The starting design is a 91-residue minibinder that rests two helices against its target, a DUF4442 domain-containing protein from Flavobacteriales. All structures and outcomes described here are computer predictions, untested by experiment.

Target sequence: MNAQQFRKILFFKIPIAWIAGLRLKSFSNQKCEIKVKLSKFSQNPFRSMFWAVQGMAAEFTTGFMCMDQVQKSGEKISMLVLEQNGKFTKKAVGRITFVCDEGDKIKDVIQKAIDTKEGQTLKLTSRGYDESGDMVSEFWFLWTFKVKSKS

Starting design: SEEEEEEGEEDYEFLMEMLGLLREIVEEGLRERSPEPREFYNRARAHLAFARAVLAMAPYISPEQRAEIERMIAEVQRLIDEYYERYVRGQ

Helix 1 of the binder lays F14, M18, L21, L22 and I25 over a hydrophobic patch formed by the target's F11, F12, W18 and F41. Around it, four binder acids form salt bridges with the target: D11 with K40, E17 with R7 and R23, and E24 and E28 with K8. From helix 2, F40 touches the target's F12 and F50 its I19, while R43 and H47 hydrogen-bond to the backbone of its F12 and F11, respectively. This design is the first lead, and every edit below is made to the binder.

## Round 1: E17K and H47R

With E17K in helix 1 and H47R in helix 2, computed binding goes down. The variant cannot be placed reliably on the target. Lysine brings positive charge where glutamate paired with the target's R7 and R23, and arginine may fit poorly where histidine bonded to the F11 backbone. Either could be responsible.

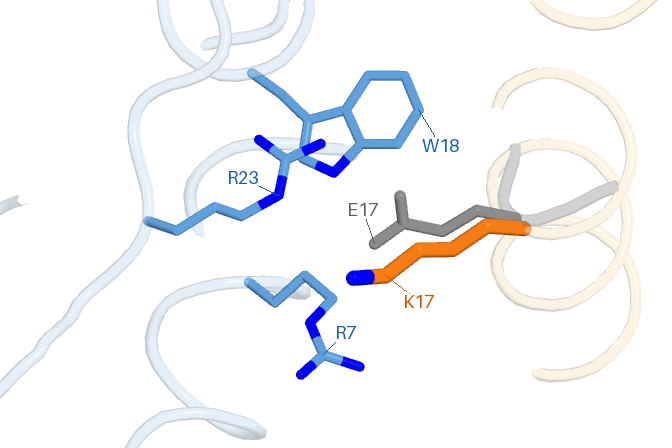
E17K overlaid on the earlier pose near the target's R7, W18 and R23, with the old side chain gray, the new one orange and target residues blue. Each close-up shows one of several predicted models, with close polar atoms joined by dashes; the text counts only contacts that most of the models share.

## Round 2: L22Q

L22Q, in helix 1, lowers computed binding. Leucine lay against the target's F11, and with glutamine no dependable pose emerges. A polar amide is probably a poor partner for that aromatic ring.

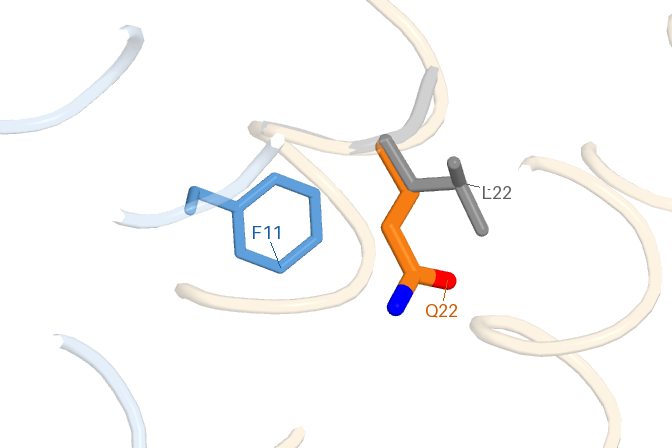
L22Q overlaid on the earlier pose beside the target's F11.

## Round 3: L22F and E28A

Computed binding falls when helix 1 takes L22F and E28A. The pose is again uncertain. Phenylalanine adds bulk beside the target's F11, while alanine cannot form the salt bridge to its K8, and this round cannot separate the two effects.

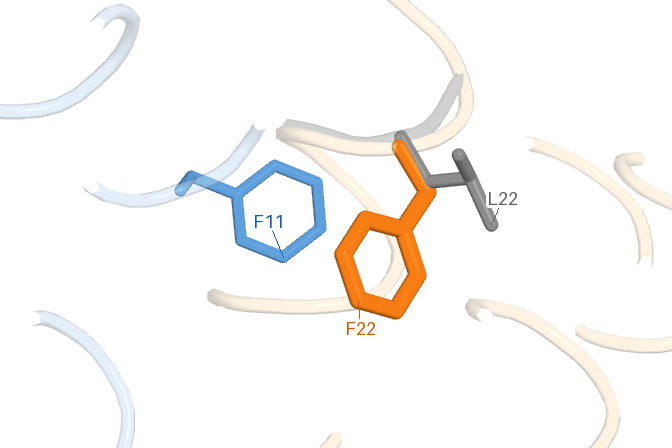
L22F overlaid on the earlier pose next to the target's F11.

## Round 4: R43E and F50S

The helix 2 pair R43E and F50S sends computed binding down. No trustworthy pose results. Glutamate cannot donate the hydrogen bond arginine made to the target's F12 backbone, and serine offers little to cover its I19.

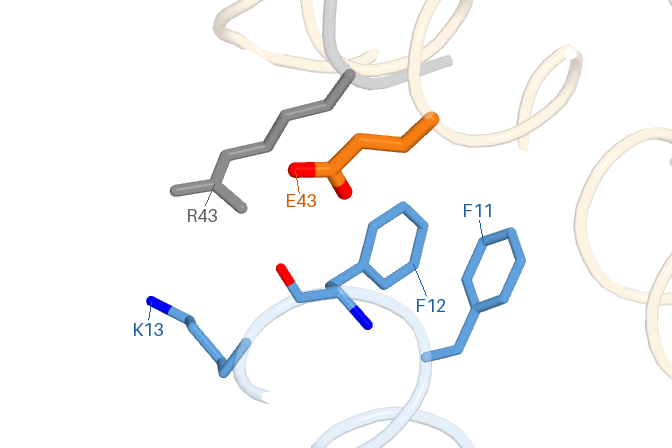
R43E with the target's F11, F12 and K13.

## Round 5: L22F and F50M

L22F together with F50M leaves computed binding about level, so the starting design remains the current lead. The new side chains still meet the target's F11 and I19, but the pose shifts, adding salt bridges to its K40 and R47 while shedding some packing on F11 and W18. Since phenylalanine is tolerated at position 22 here, E28A becomes the likelier cause of the drop in round 3.

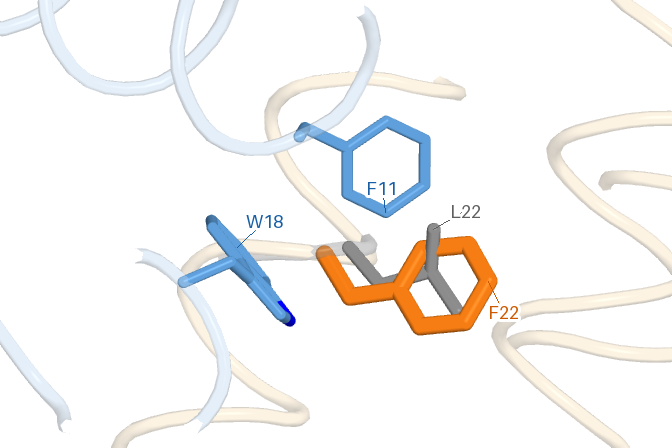
L22F near the target's F11 and W18, with the old binder overlaid on the new pose.

## Round 6: F14Y and R43L

With F14Y in helix 1 and R43L in helix 2, computed binding goes up, and both edits are carried forward. Tyrosine gives up the target's W18 but keeps F41 and gains a hydrogen bond to the I19 backbone, presumably through its hydroxyl. Leucine still packs against the target's F12, without arginine's hydrogen bond. The binder's E7 and the backbone of M57 also engage the target's K40. Tyrosine's new bond is a plausible contributor, though neither edit is tested alone.

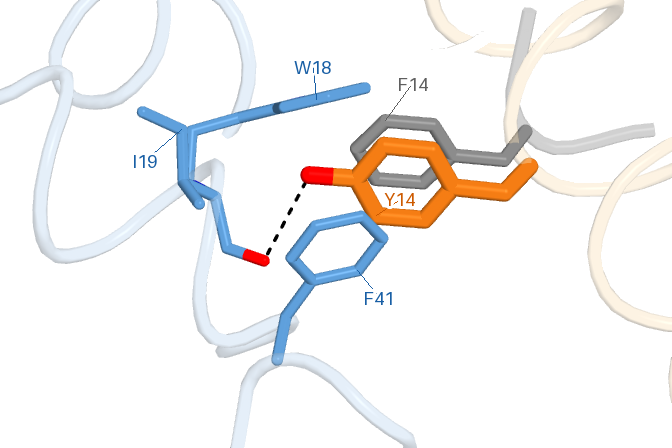
F14Y among the target's W18, I19 and F41.

## Round 7: L43K and A51D

L43K and A51D, both in helix 2, raise computed binding sharply, giving a new lead. Lysine restores the hydrogen bond to the target's F12 backbone, and its long chain still lies against that residue. Elsewhere, the binder's I25 and H47 reach the target's W18, and E10 pairs with its R47. Position 51 makes no lasting target contact before or after, so lysine is the more obvious explanation, but aspartate could act indirectly.

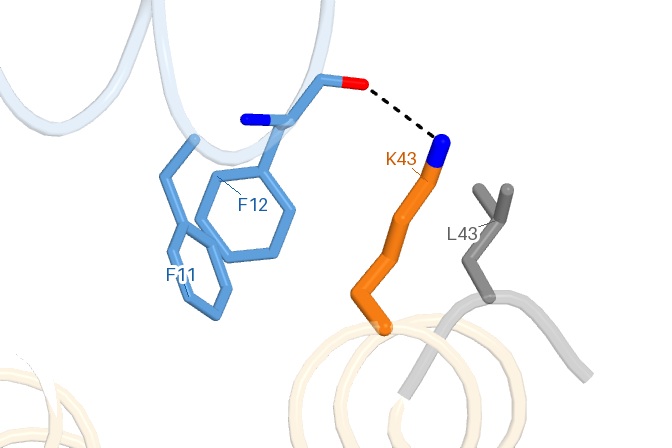
L43K beside the target's F11 and F12.

## Round 8: I25F and F50T

Computed binding declines with I25F in helix 1 and F50T in helix 2. The larger residue 25 adds the target's R7 and K8 to its contacts with F11 and W18, but the binder's E24 loses the salt bridge it makes to R7 in the current lead. Threonine still touches the target's I19 and F41, with less nonpolar surface. Crowding at one site or thinner packing at the other could explain the decline.

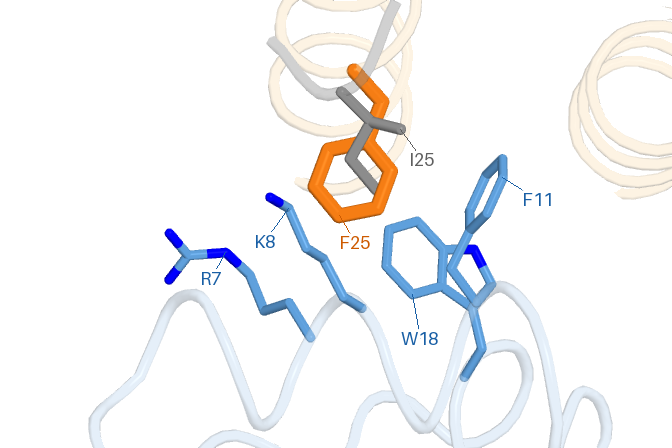
I25F among the target's R7, K8, F11 and W18.

## Round 9: I25L and M57Q

I25L in helix 1 and M57Q in helix 2 hardly move computed binding, and neither is kept. Leucine covers the target's F11 and W18 as isoleucine did. Glutamine loses methionine's contact with the target's F41 but retains the hydrogen bond to K40, which comes from the binder's backbone and so needs no particular side chain.

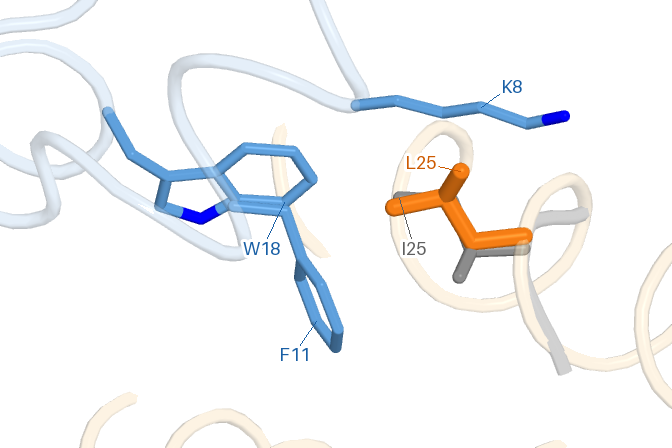
I25L with the target's K8, F11 and W18.

## Round 10: E17M and A44K

Combining E17M in helix 1 with A44K in helix 2 drives computed binding far down. The variant has no reliable pose. Methionine cannot pair with the target's R23, and lysine puts a long, charged chain where alanine only grazed its F11. Both variants lacking E17 have now fared poorly, although each carried a second edit.

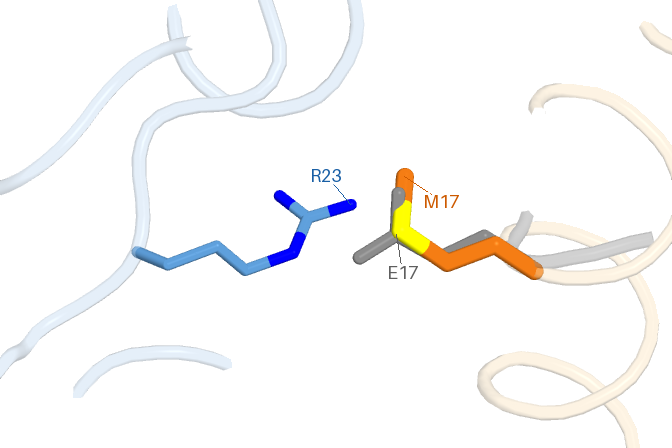
E17M overlaid on the earlier pose near the target's R23.

## Round 11: D11E and E24K

Under the helix 1 edits D11E and E24K, computed binding goes down. The longer acid still touches the target's K40 but loses the salt bridge. Lysine at 24 sits close to the target's R7, turning an attraction into a likely repulsion, and the binder's E28 switches from K8 to R7. Both the reach and the sign of these charges appear to matter.

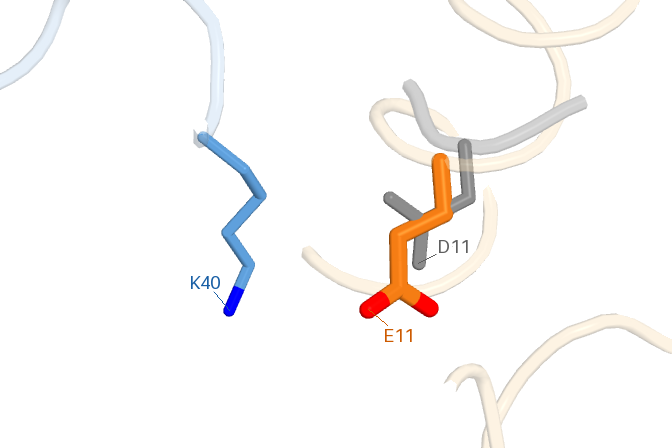
D11E beside the target's K40.

## Round 12: E10Q and I25A

E10Q and I25A, both in helix 1, cut computed binding steeply. Glutamine loses the salt bridge to the target's R47 and merely brushes its L38. Alanine scarcely reaches the target's F11 and leaves W18 behind. Alongside rounds 8 and 9, this suggests that position 25 suits a medium-sized hydrophobic side chain, though the lost charge may share the blame.

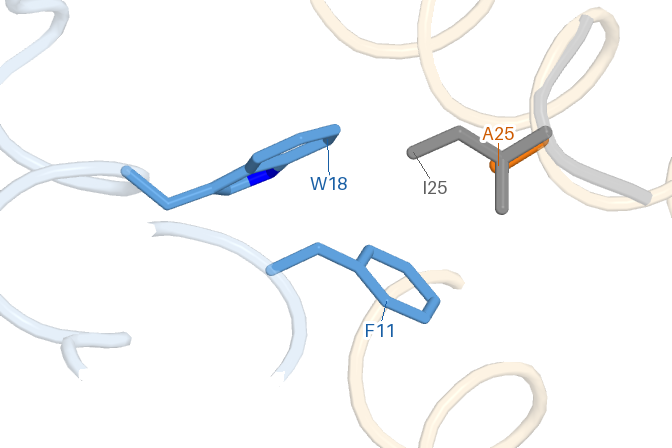
I25A near the target's F11 and W18.

## Round 13: H47V

On its own, H47V in helix 2 reduces computed binding. Valine preserves packing against the target's F11 and W18 but cannot make histidine's hydrogen bonds to the F11 backbone and to W18. Nonpolar contact alone seems insufficient here.

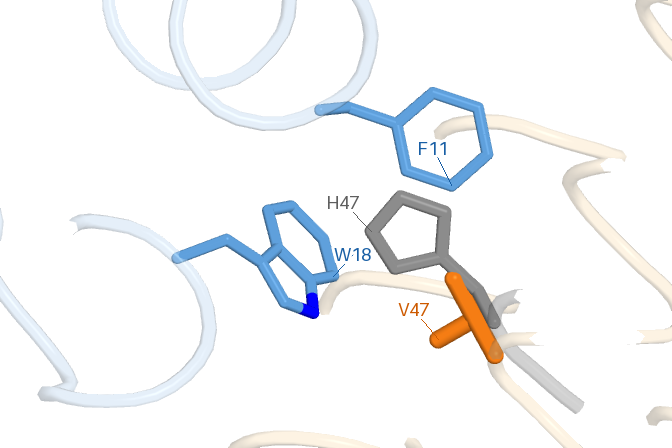
H47V against the target's F11 and W18.

## Round 14: E24F and E28L

Computed binding drops heavily with E24F and E28L in helix 1. Phenylalanine lies against the target's Q4 and R7, and leucine against its K8, but the salt bridges to R7 and K8 and a hydrogen bond to Q4 are gone. The binder's H47 also loses its backbone bond. This polar edge apparently needs charge pairing more than hydrophobic cover.

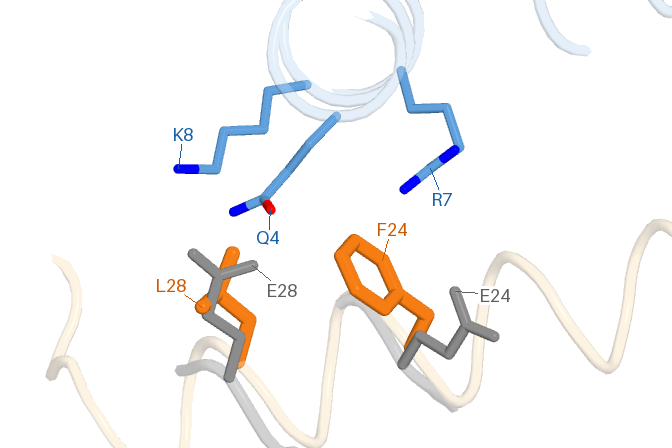
E24F and E28L facing the target's Q4, R7 and K8.

## Round 15: L21F and A44V

L21F in helix 1 and A44V in helix 2 lift computed binding, and the variant becomes the current lead. Leucine touched the target's R7 and W18, whereas the broader ring also spans K8 and F11. The binder's I25 moves from W18 toward the target's K8 and F12, and E10 and E24 lose their salt bridges. Valine makes no persistent target contact, so the ring's wider coverage is the likelier source of the gain.

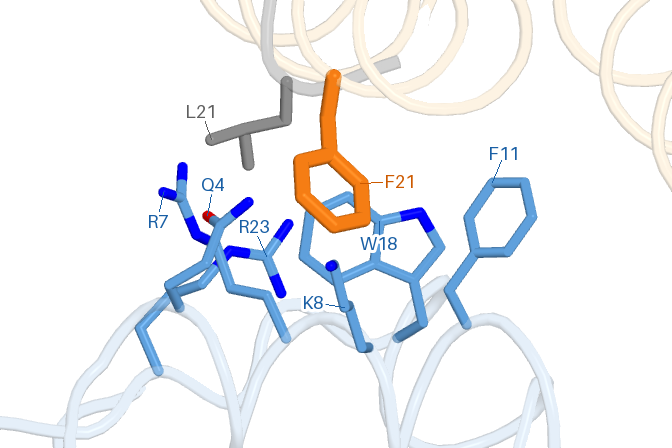
L21F amid the target's Q4, R7, K8, F11, W18 and R23.

## Round 16: H47L

H47L in helix 2 takes computed binding a long way down. No dependable pose remains, and leucine cannot supply histidine's hydrogen bond to the target's F11 backbone. Since valine and, in a paired edit, arginine also fared worse, the site probably needs a compact hydrogen-bond donor.

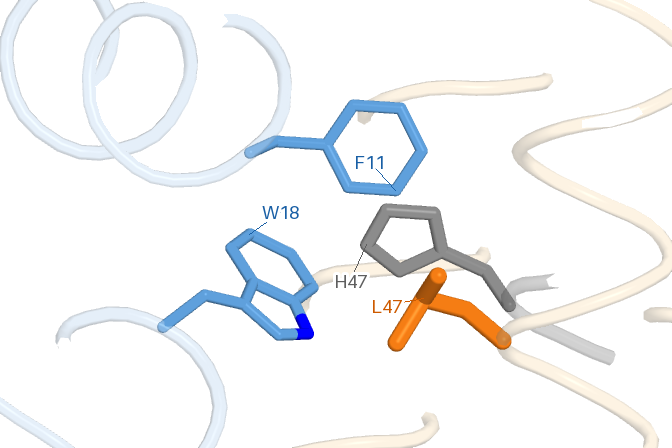
H47L overlaid on the earlier pose near the target's F11 and W18.

## Round 17: F40Y

With F40Y in helix 2, computed binding goes up, and the edit is kept. Both rings pack against the target's F12, so the contacts do not explain the gain.

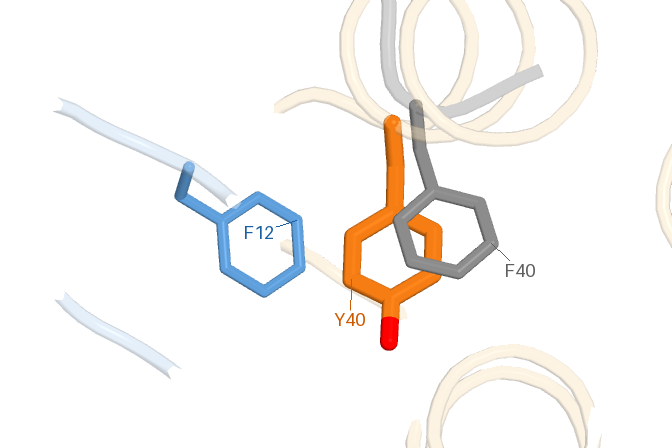
F40Y beside the target's F12.

## The final design

The round 17 variant is the best overall, with a confidently predicted interface and computed binding far above that of the starting design. It carries F14Y, L21F, F40Y, R43K, A44V and A51D.

Final design: SEEEEEEGEEDYEYLMEMLGFLREIVEEGLRERSPEPREYYNKVRAHLAFDRAVLAMAPYISPEQRAEIERMIAEVQRLIDEYYERYVRGQ

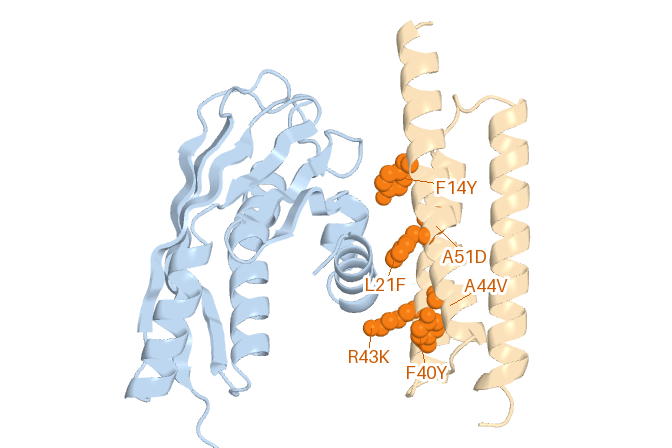
The final complex, with the target pale blue, the binder pale orange and side chains that differ from the start as orange spheres.

The predictions favor a hydrophobic center over the target's F11, F12 and W18. The binder supplies it with aromatic rings at 21 and 40, nonpolar residues at 18 and 22, a medium-sized aliphatic chain at 25 and a small one at 44, which touches F11 in the final design. A sizeable hydrophobic residue at 50, assisted by V54, covers the target's I19 and F41.

They also favor hydrogen bonds to the target's backbone, from tyrosine at 14 to I19, lysine at 43 to F12 and histidine at 47 to F11. Histidine has the firmest support, since two single edits isolate it. Around the rim, binder acids suit the target's basic residues: E7 and D11 for K40, E17 for R23 and E28 for K8, with E24 nearby although its salt bridge is absent from the final design.

Computed binding argues against glutamine at 22 and aliphatic replacements for H47. On the less certain evidence of paired edits, it also argues against neutralizing or reversing the rim acids, shrinking position 25 or 50, and placing an acid at 43 or a long, charged chain at 44.